# Tracing substitutions in a minibinder against Chitinophaga arylsulfotransferase

The surface that the binder covered on arylsulfotransferase (ASST) from Chitinophaga was a mixture of strands, loops and a stretch of helix. The strands offered hydrophobic side chains and accessible backbone groups, while the neighboring loops and helix added tyrosines and acidic residues. All structures and binding effects described here were computed, and none was measured.

Target sequence: MSQQIVQEHWKNKELLGYDSILLGSGEVIIMSGYSVTDGTEKSYFINAICDTTVESIEKYNDDPWTEIELHPQHIKLENGDTIYCGEGGMGNEGFVALEDKNGNLKWAFFSTQSNPFVGIDLMNDTIRAHSTYERYYDINLLSPENIKISNIR

Starting sequence of the 88-residue helical minibinder: MSLYDDLYELAEGVVDGELTVAQFLAKVEERRDEFDLEELLDLLQEVFEEIKSEASPAKIRQIKNAQVQLNQAVESNFGGERSRFFSQ

Predicted starting complex, target first:
């Protein structure tokens, strides 16, 4: 299992630098984003497209890990889990992550298209992350591959 | 148009967000008699090496992201067991 690899990278403030959801187990959900323009209105979408593993990604890709920077705002849940957000290594990148009470990653969403996330709210089981691109990413806490993107205006 | 040239244009479309992964797979499927899985992955590797060679350093990460997406989607679609996300 790739769990040890994932947790060591998380401790070093590193995530996979691809549009994906990294699970603490080492499973990976590959995500793909697109937009649709209808007149002056632009809508953004991101969908899960396949499952893979950290082992597969590392086998076929050199240096897939990227440095992240956590935003100071975070949300601590009653069960001891913590929701973080922040930015990746490039200015167009952002992440949202769930950490358990022991400091182990449960999952992390990474986006190459979101810009940094600079705020989070929790609304029932929905994490609302605020990107500097003036968008909300509404992420299901229990099924993070279910993401809805909306413009703040 | 050669398969390489076609893949190059399609891959660039995915890199730039102008083409979805599903649209890429549909176009590749139209030419499925021209390759097996290993040949397709080899060609995609060559295509992506060329795209990276012409790209600015700032764009390299975006290109690598598309390469991971397409490699995994191609393996899932042409490699046997269907993806739970394509069967939904």
């Amino acid at each position: 299992m790739s769990q040890q690899i994932v947790q060591e990278h998380w401790k070093n403030k590193e995530l996979l630098g691809y549009d994906s959801i990294l699970l603490g187990s080492g499973e990976v959900i590959i995500m793909s984003g697109y937009s649709v323009t209808d007149g002056t209105e632009k809508s953004y979408f991101i969908n899960a497209i396949c499952d893979t593993t950290v082992e597969s990604i590392e086998k076929y890709n050199d240096d897939p890990w990227t440095e992240i920077e956590l935003h100071p705002q975070h949300i601590k849940l009653e069960n001891g889990d913590t929701i973080y957000c922040g930015e990746g290594g490039m200015g167009n990148e952002g992440f949202v992550a769930l950490e358990d009470k022991n400091g182990n990653l449960k999952w992390a969403f990474f986006s190459t298209q979101s810009n940094p996330f600079v705020g989070i709210d929790l609304m029932n089981d929905t994490i609302r992350a605020h990107s500097t691109y003036e968008r909300y990413y509404d992420i299901n806490l229990l099924s993070p591959e279910n993401i809805k993107i909306s413009n703040i205006r | 148009m050669s398969l390489y040239d076609d893949l190059y244009e399609l891959a660039e479309g995915v890199v730039d967000g102008e083409l979805t992964v599903a649209q890429f797979l549909a176009k590749v499927e139209e030419r499925r008699d021209e390759f097996d899985l290993e040949e397709l992955l080899d060609l995609l590797q060559e295509v992506f090496e060329e795209i990276k060679s012409e790209a600015s350093p700032a764009k390299i990460r975006q290109i690598k992201n598309a390469q991971v997406q397409l490699n995994q989607a191609v393996e899932s679609n042409f490699g046997g067991e269907r993806s739970r996300f394509f069967s939904q």

At each step, a script made one or more substitutions in the template, the best design so far, and the result was compared with that template. Only an improvement replaced it.

## 1. F85Y

F85Y was predicted to be tolerated, but without a gain it was not kept. In the binder's C-terminal loop, F85 had rested against target strand residues I29, A48, I49, C50 and D51. Tyrosine lost I29 and added a hydrogen bond to D51, while binder R61 settled against target T66. The polar gain may have offset the hydrophobic loss.

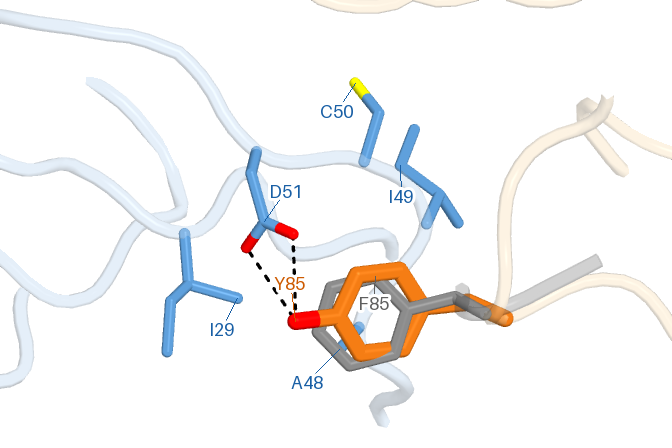
F85Y, with the old side chain in gray, the new one in orange, and target I29, A48, I49, C50 and D51 in blue. Dashes in these pictures mark polar contacts in a single prediction; the text goes by what most predictions agree on, which may be fewer bonds.

## 2. N65K

The calculation strongly disfavored N65K, so asparagine stayed. On binder helix 4, N65 had lain against target Y18 and D19, hydrogen-bonding to the side chain and backbone of D19. With lysine, the binder could not be placed reliably. A positive charge might seem suited to an aspartate, but the site probably depended on the geometry of a short amide.

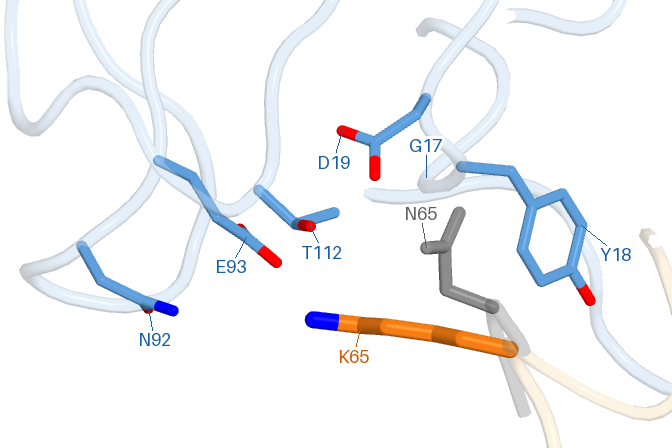
N65K beside target G17, Y18, D19 and E93.

## 3. A58L+Q69I+S76N

A58L+Q69I+S76N underperformed in silico and was discarded. Of these helix 4 residues, Q69 had been the most engaged, contacting target I30, S32 and I49 and hydrogen-bonding to the M31 backbone. Binder A58 and S76 had only grazed target M90 and C50, respectively. Isoleucine cannot supply that hydrogen bond, but the variant's placement was uncertain and no single substitution could be blamed.

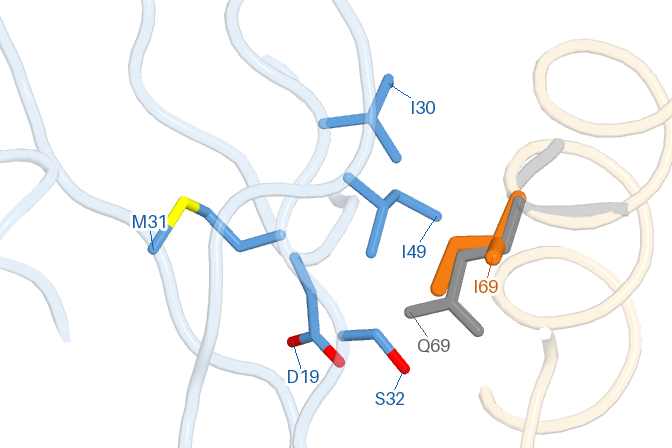
Q69I among target I30, M31, S32 and I49.

## 4. Q72R

Q72R was level with the template by the score and was not adopted. Q72, on helix 4, had contacted target I30 and T52 and hydrogen-bonded to the latter. Arginine instead lay along target C50, D51 and T52 and bonded to the D51 backbone, apparently an even exchange.

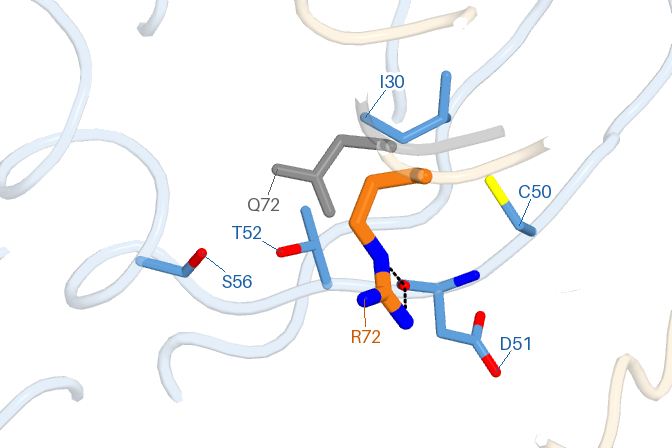
Q72R near target I30, C50, D51 and T52.

## 5. N65R

N65R was predicted to be severely damaging, and the template stood. As with lysine, no dependable arrangement of the complex emerged to replace asparagine's hydrogen bonds with target D19. Together, these results suggested that long cationic side chains fitted poorly against this target loop.

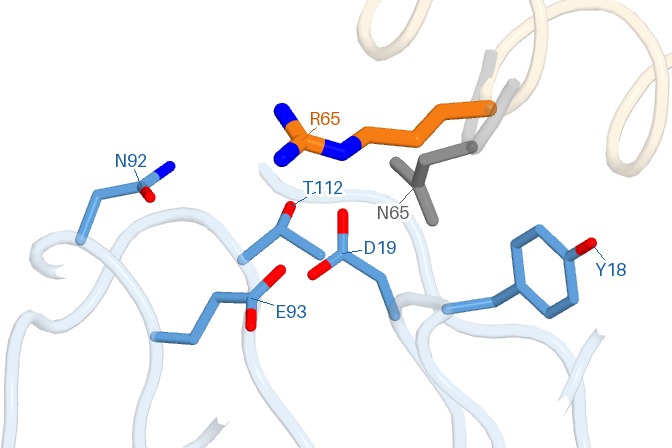
N65R with target Y18, D19, N92, E93 and T112.

## 6. F85R

The predicted effect of F85R was neutral, so phenylalanine remained. In the binder's loop, arginine retained target I29 and A48, gave up I49 and C50, and formed a salt bridge with D51. Binder Q69 also lost target S32. Charge pairing may have compensated for the reduced packing.

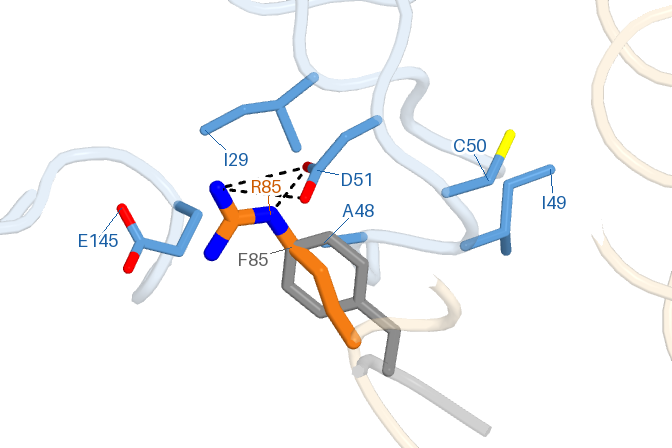
F85R against target I29, A48, I49, C50 and D51.

## 7. Q72S

Q72S outperformed the template in silico and was carried forward. Serine on helix 4 still touched target T52, but lacked glutamine's hydrogen bond to it and its contact with I30. Binder T20 and Q69 also lost target Y34 and S32, respectively. These losses did not explain the gain, though a small side chain may have been easier to accommodate.

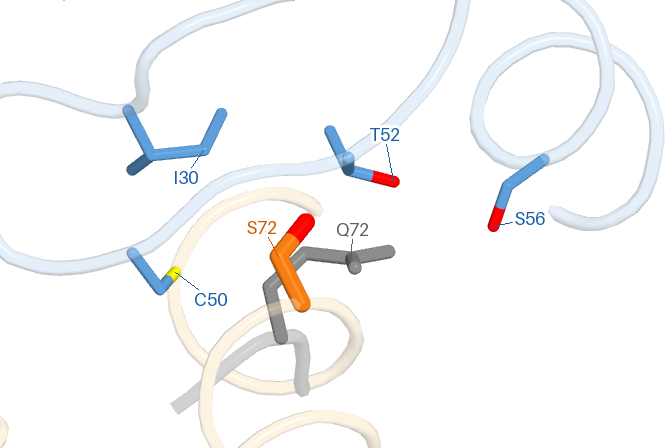
Q72S near target I30, C50, T52 and S56.

## 8. N65L

N65L was inferior by the score and was dropped. Leucine preserved helix 4's contact with target Y18 but abandoned D19. Binder R61 lost its hydrogen bond to target T66, and binder Q69 lost target I30 and the M31 backbone. Because leucine is close to asparagine in size but nonpolar, the result pointed to the amide's hydrogen bonds as important.

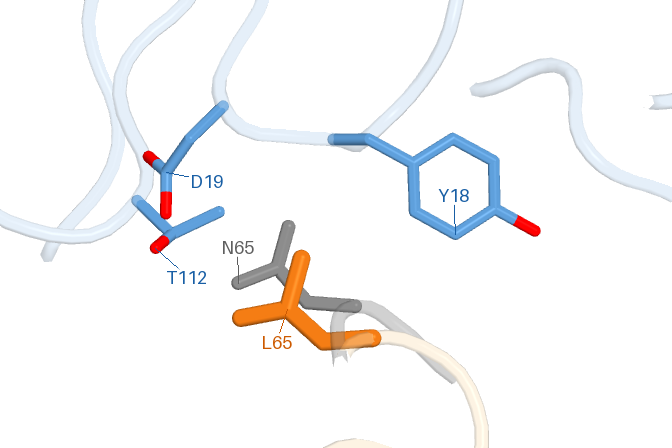
N65L beside target Y18, D19 and T112.

## 9. L41M

The calculation favored L41M, which entered the template. From binder helix 3, leucine had scarcely reached target Y60. Methionine rested against it, and binder Q45 gained a hydrogen bond to the Y60 backbone. The longer, unbranched side chain probably adapted better to the aromatic ring.

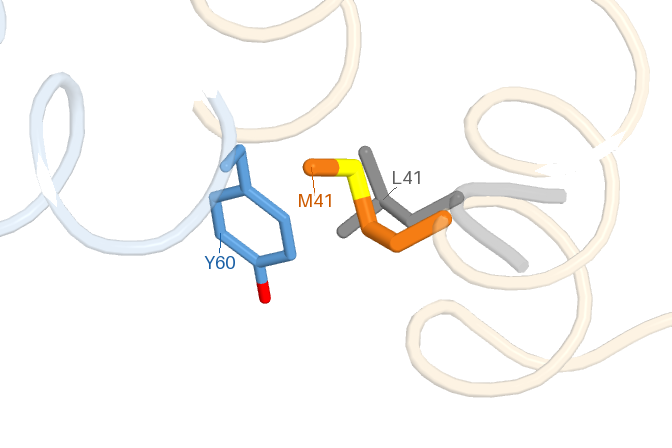
L41M next to target Y60.

## 10. E75R

E75R had a negative predicted effect and was rejected. On helix 4, arginine hydrogen-bonded to target S56 as glutamate had, and added contact with target Y60. However, binder Q45 lost its bond to the Y60 backbone. Arginine may have disturbed the local fit, although the contacts did not establish a cause.

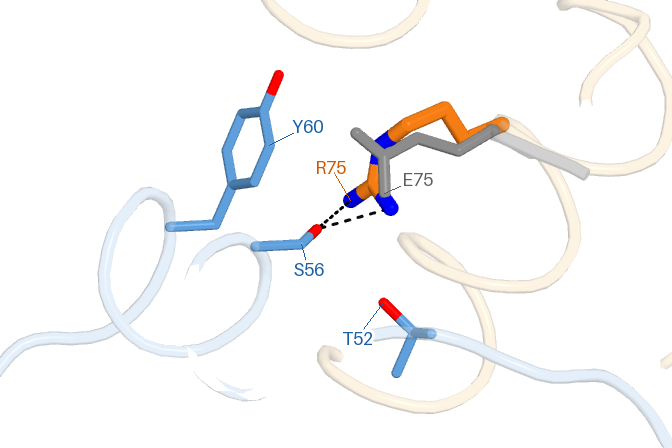
E75R with target T52, S56 and Y60.

## 11. V74A

V74A made little difference in silico, and valine was retained. Neither side chain at this helix 4 position engaged the target consistently, which probably explained the indifference to size.

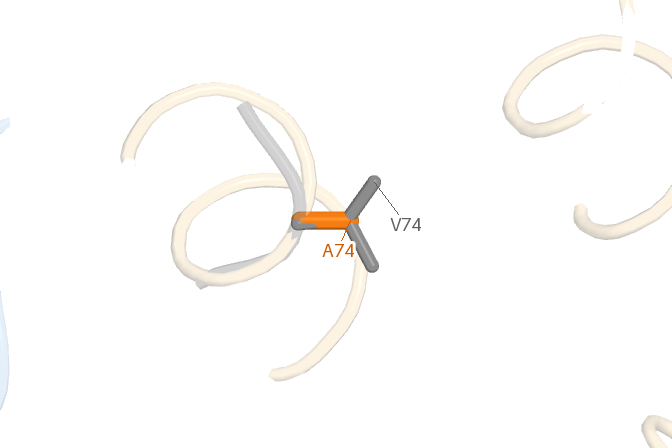
V74A, with no target residue near enough to be drawn.

## 12. N65A+A73S+F85L

N65A+A73S+F85L was far inferior by the score and was set aside. On helix 4, A65 lost the hydrogen bonds to target D19 and only brushed Y18, while S73 remained marginal near target I49 and C50. In the loop, L85 failed to maintain phenylalanine's strand contacts. Binder S83 also lost target C50 and D51, and binder Q45 lost its bond to target Y60. Weakening separate anchors at once was a plausible cause, but their shares could not be separated.

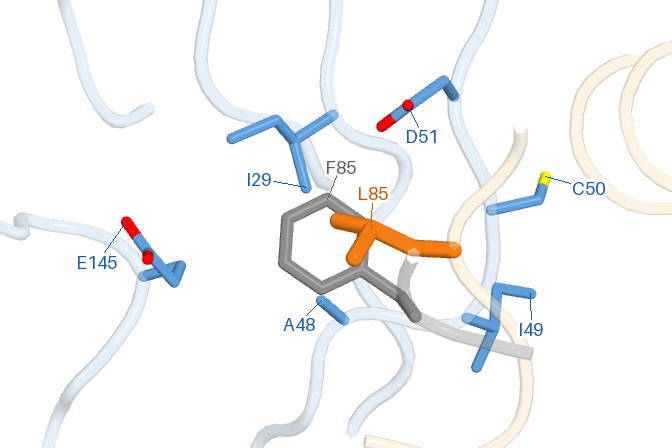
F85L with target I29, A48, I49, C50, D51 and E145.

## 13. A73L

The calculation neither favored nor disfavored A73L, so alanine stayed. Alanine on helix 4 had skimmed target C50, and the larger leucine still only skimmed I49 and C50. Binder N65 gained contact with target Y18, binder S83 switched its hydrogen bond from the target's D51 backbone to that of I49, and binder Q45 lost its bond to target Y60. These shifts apparently balanced out.

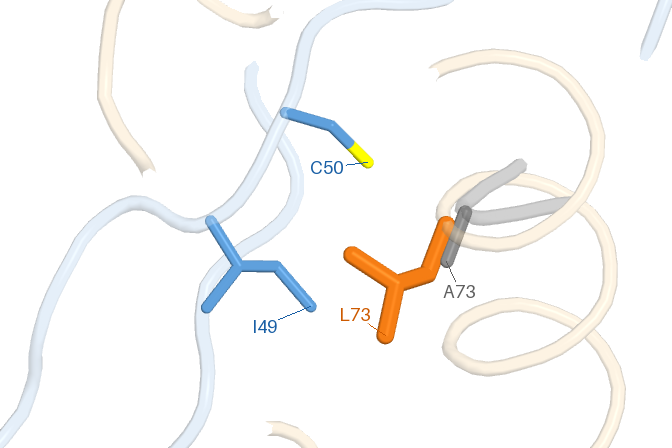
A73L near target I49 and C50.

## 14. N71T

N71T was predicted to be advantageous and joined the template. Asparagine on helix 4 had hardly met target Y60 and N61, whereas threonine sat against Y60 and hydrogen-bonded to N61. Its methyl and hydroxyl groups probably suited this aromatic and polar pair. Binder K64 and Q67 also gained hydrogen bonds to the target backbone at D63 and Y60, respectively, while binder Q45 lost its bond to Y60.

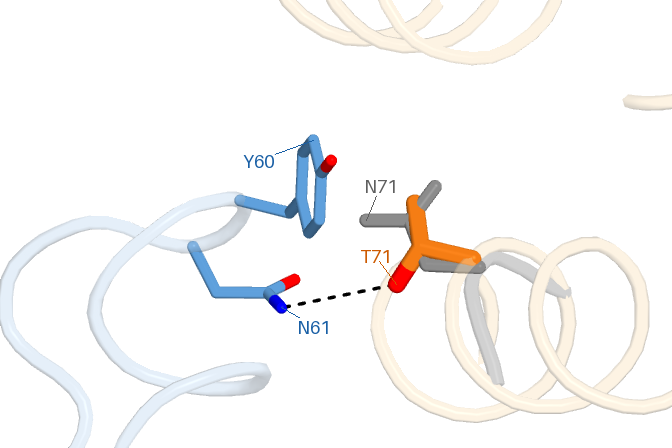
N71T beside target Y60 and N61.

## 15. Q45N+V68I+S72R

Q45N+V68I+S72R underperformed by a wide margin in silico and was not kept. On helix 3, the shortened N45 lost target Y60, as did binder M41. On helix 4, I68 kept target Y18 and N61 but exchanged I57 for I30, and R72 added target C50 to T52. Among other shifts, binder K64 lost its bond to target D63. Reduced packing around Y60 and the return of a long side chain at binder position 72 may both have contributed, but neither was isolated.

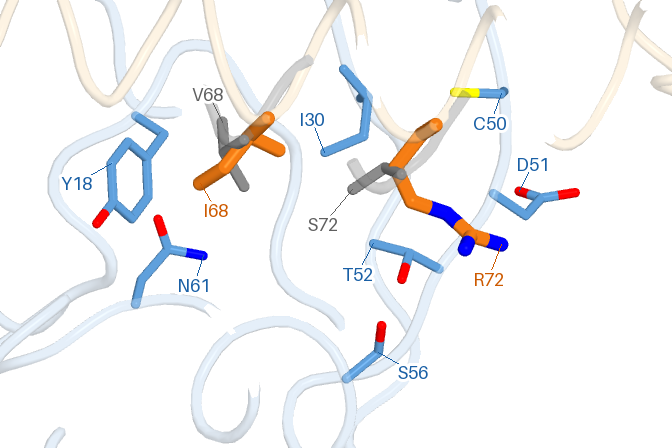
V68I+S72R among target Y18, I30, C50, T52 and N61.

## 16. M41Y+R61K+N65H

The predicted effect of M41Y+R61K+N65H was strongly negative, leaving the template unchanged. Y41 on helix 3 lost methionine's hold on target Y60. On helix 4, K61 kept the salt bridge to target E93 but traded T66 and M90 for G17. H65 touched target Y18 and D19 and bonded to the D19 backbone, but no longer to its side chain. Binder Q45 and K64 lost target Y60 and D63, respectively. Earlier steps made binder positions 41 and 65 plausible culprits, without proving either.

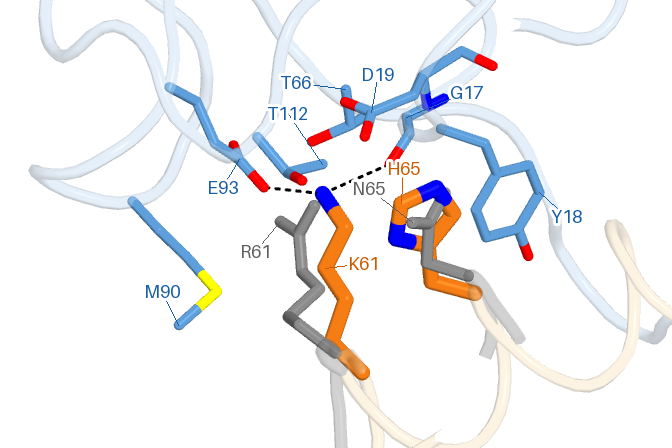
R61K+N65H with target G17, Y18, D19, T66, M90 and E93.

## 17. Q45P+R61K+E81F

Q45P+R61K+E81F was superior by the score and became the template. K61 on helix 4 gave up arginine's hydrogen bond to target T66, kept M90 and the E93 salt bridge, and settled against G17 and Y18, bonding to the G17 backbone. P45 on helix 3 retained only a trace of glutamine's contact with target Y60, and loop position 81 made no lasting contact before or after.

Binder K64 and N65 gained contact with target Y18, and binder S72 with target I30, although K64 lost its bond to target D63. Closer packing around Y18 may have helped, but R61K was never tested alone and had also appeared in the unfavorable step 16, so the credit belonged to the combination.

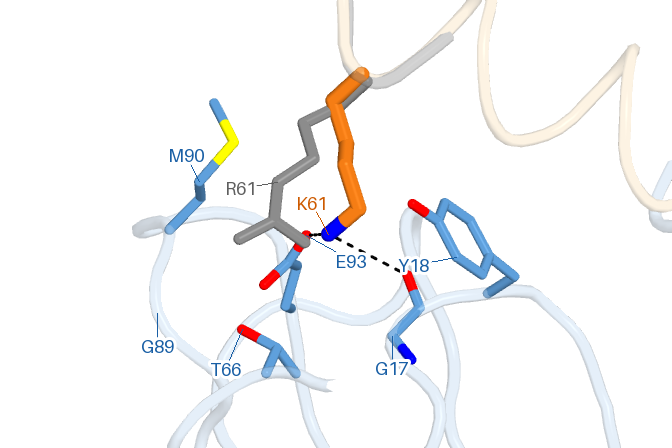
R61K among target G17, Y18, T66, M90 and E93.

## The resulting design

The best design came from step 17 and carried L41M+Q45P+R61K+N71T+Q72S+E81F. It was far superior to the starting design by the score, and its interface was predicted with confidence.

Final sequence: MSLYDDLYELAEGVVDGELTVAQFLAKVEERRDEFDLEELMDLLPEVFEEIKSEASPAKIKQIKNAQVQLTSAVESNFGGFRSRFFSQ

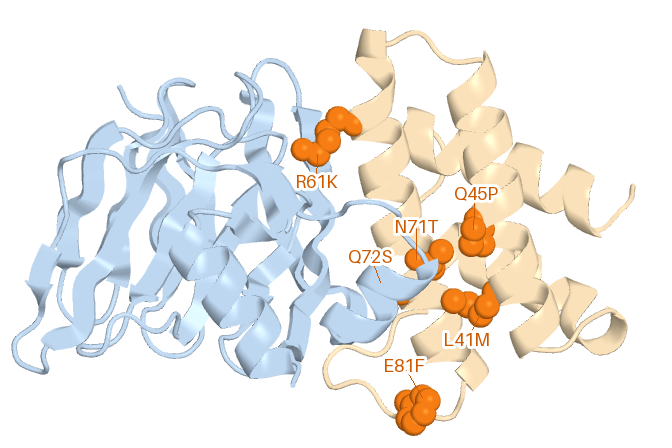
The whole final complex, with the target in pale blue, the binder in pale orange, and side chains that differ from the start as orange spheres.

## What this target wanted from a binder

The predictions favored an interface carried by binder helix 4, with asparagine at position 65 bonding to the side chain and backbone of target D19. They preferred threonine at binder position 71, against target Y60 and N61, and a small serine at 72, beside target T52. A cationic residue at binder position 61 paired with target E93. Binder V68 supplied hydrophobic packing and Q69 bonded to the target's M31 backbone, although none of positions 61, 68 and 69 was varied alone.

Outside that helix, the predictions favored flexible methionine at binder position 41 against target Y60. Binder position 85 covered the target strands and accepted phenylalanine, tyrosine or arginine, while its neighbors S83 and R84 held target D51. The single substitutions at binder positions 73 and 74 mattered little.

The calculations argued against lysine, arginine or leucine at binder position 65 and arginine at 75, and against combinations that stripped contacts from target D19 or pulled binder position 41 away from target Y60. Even beside acidic residues, added positive charge brought no predicted benefit, and side-chain length and hydrogen-bond geometry appeared to matter more.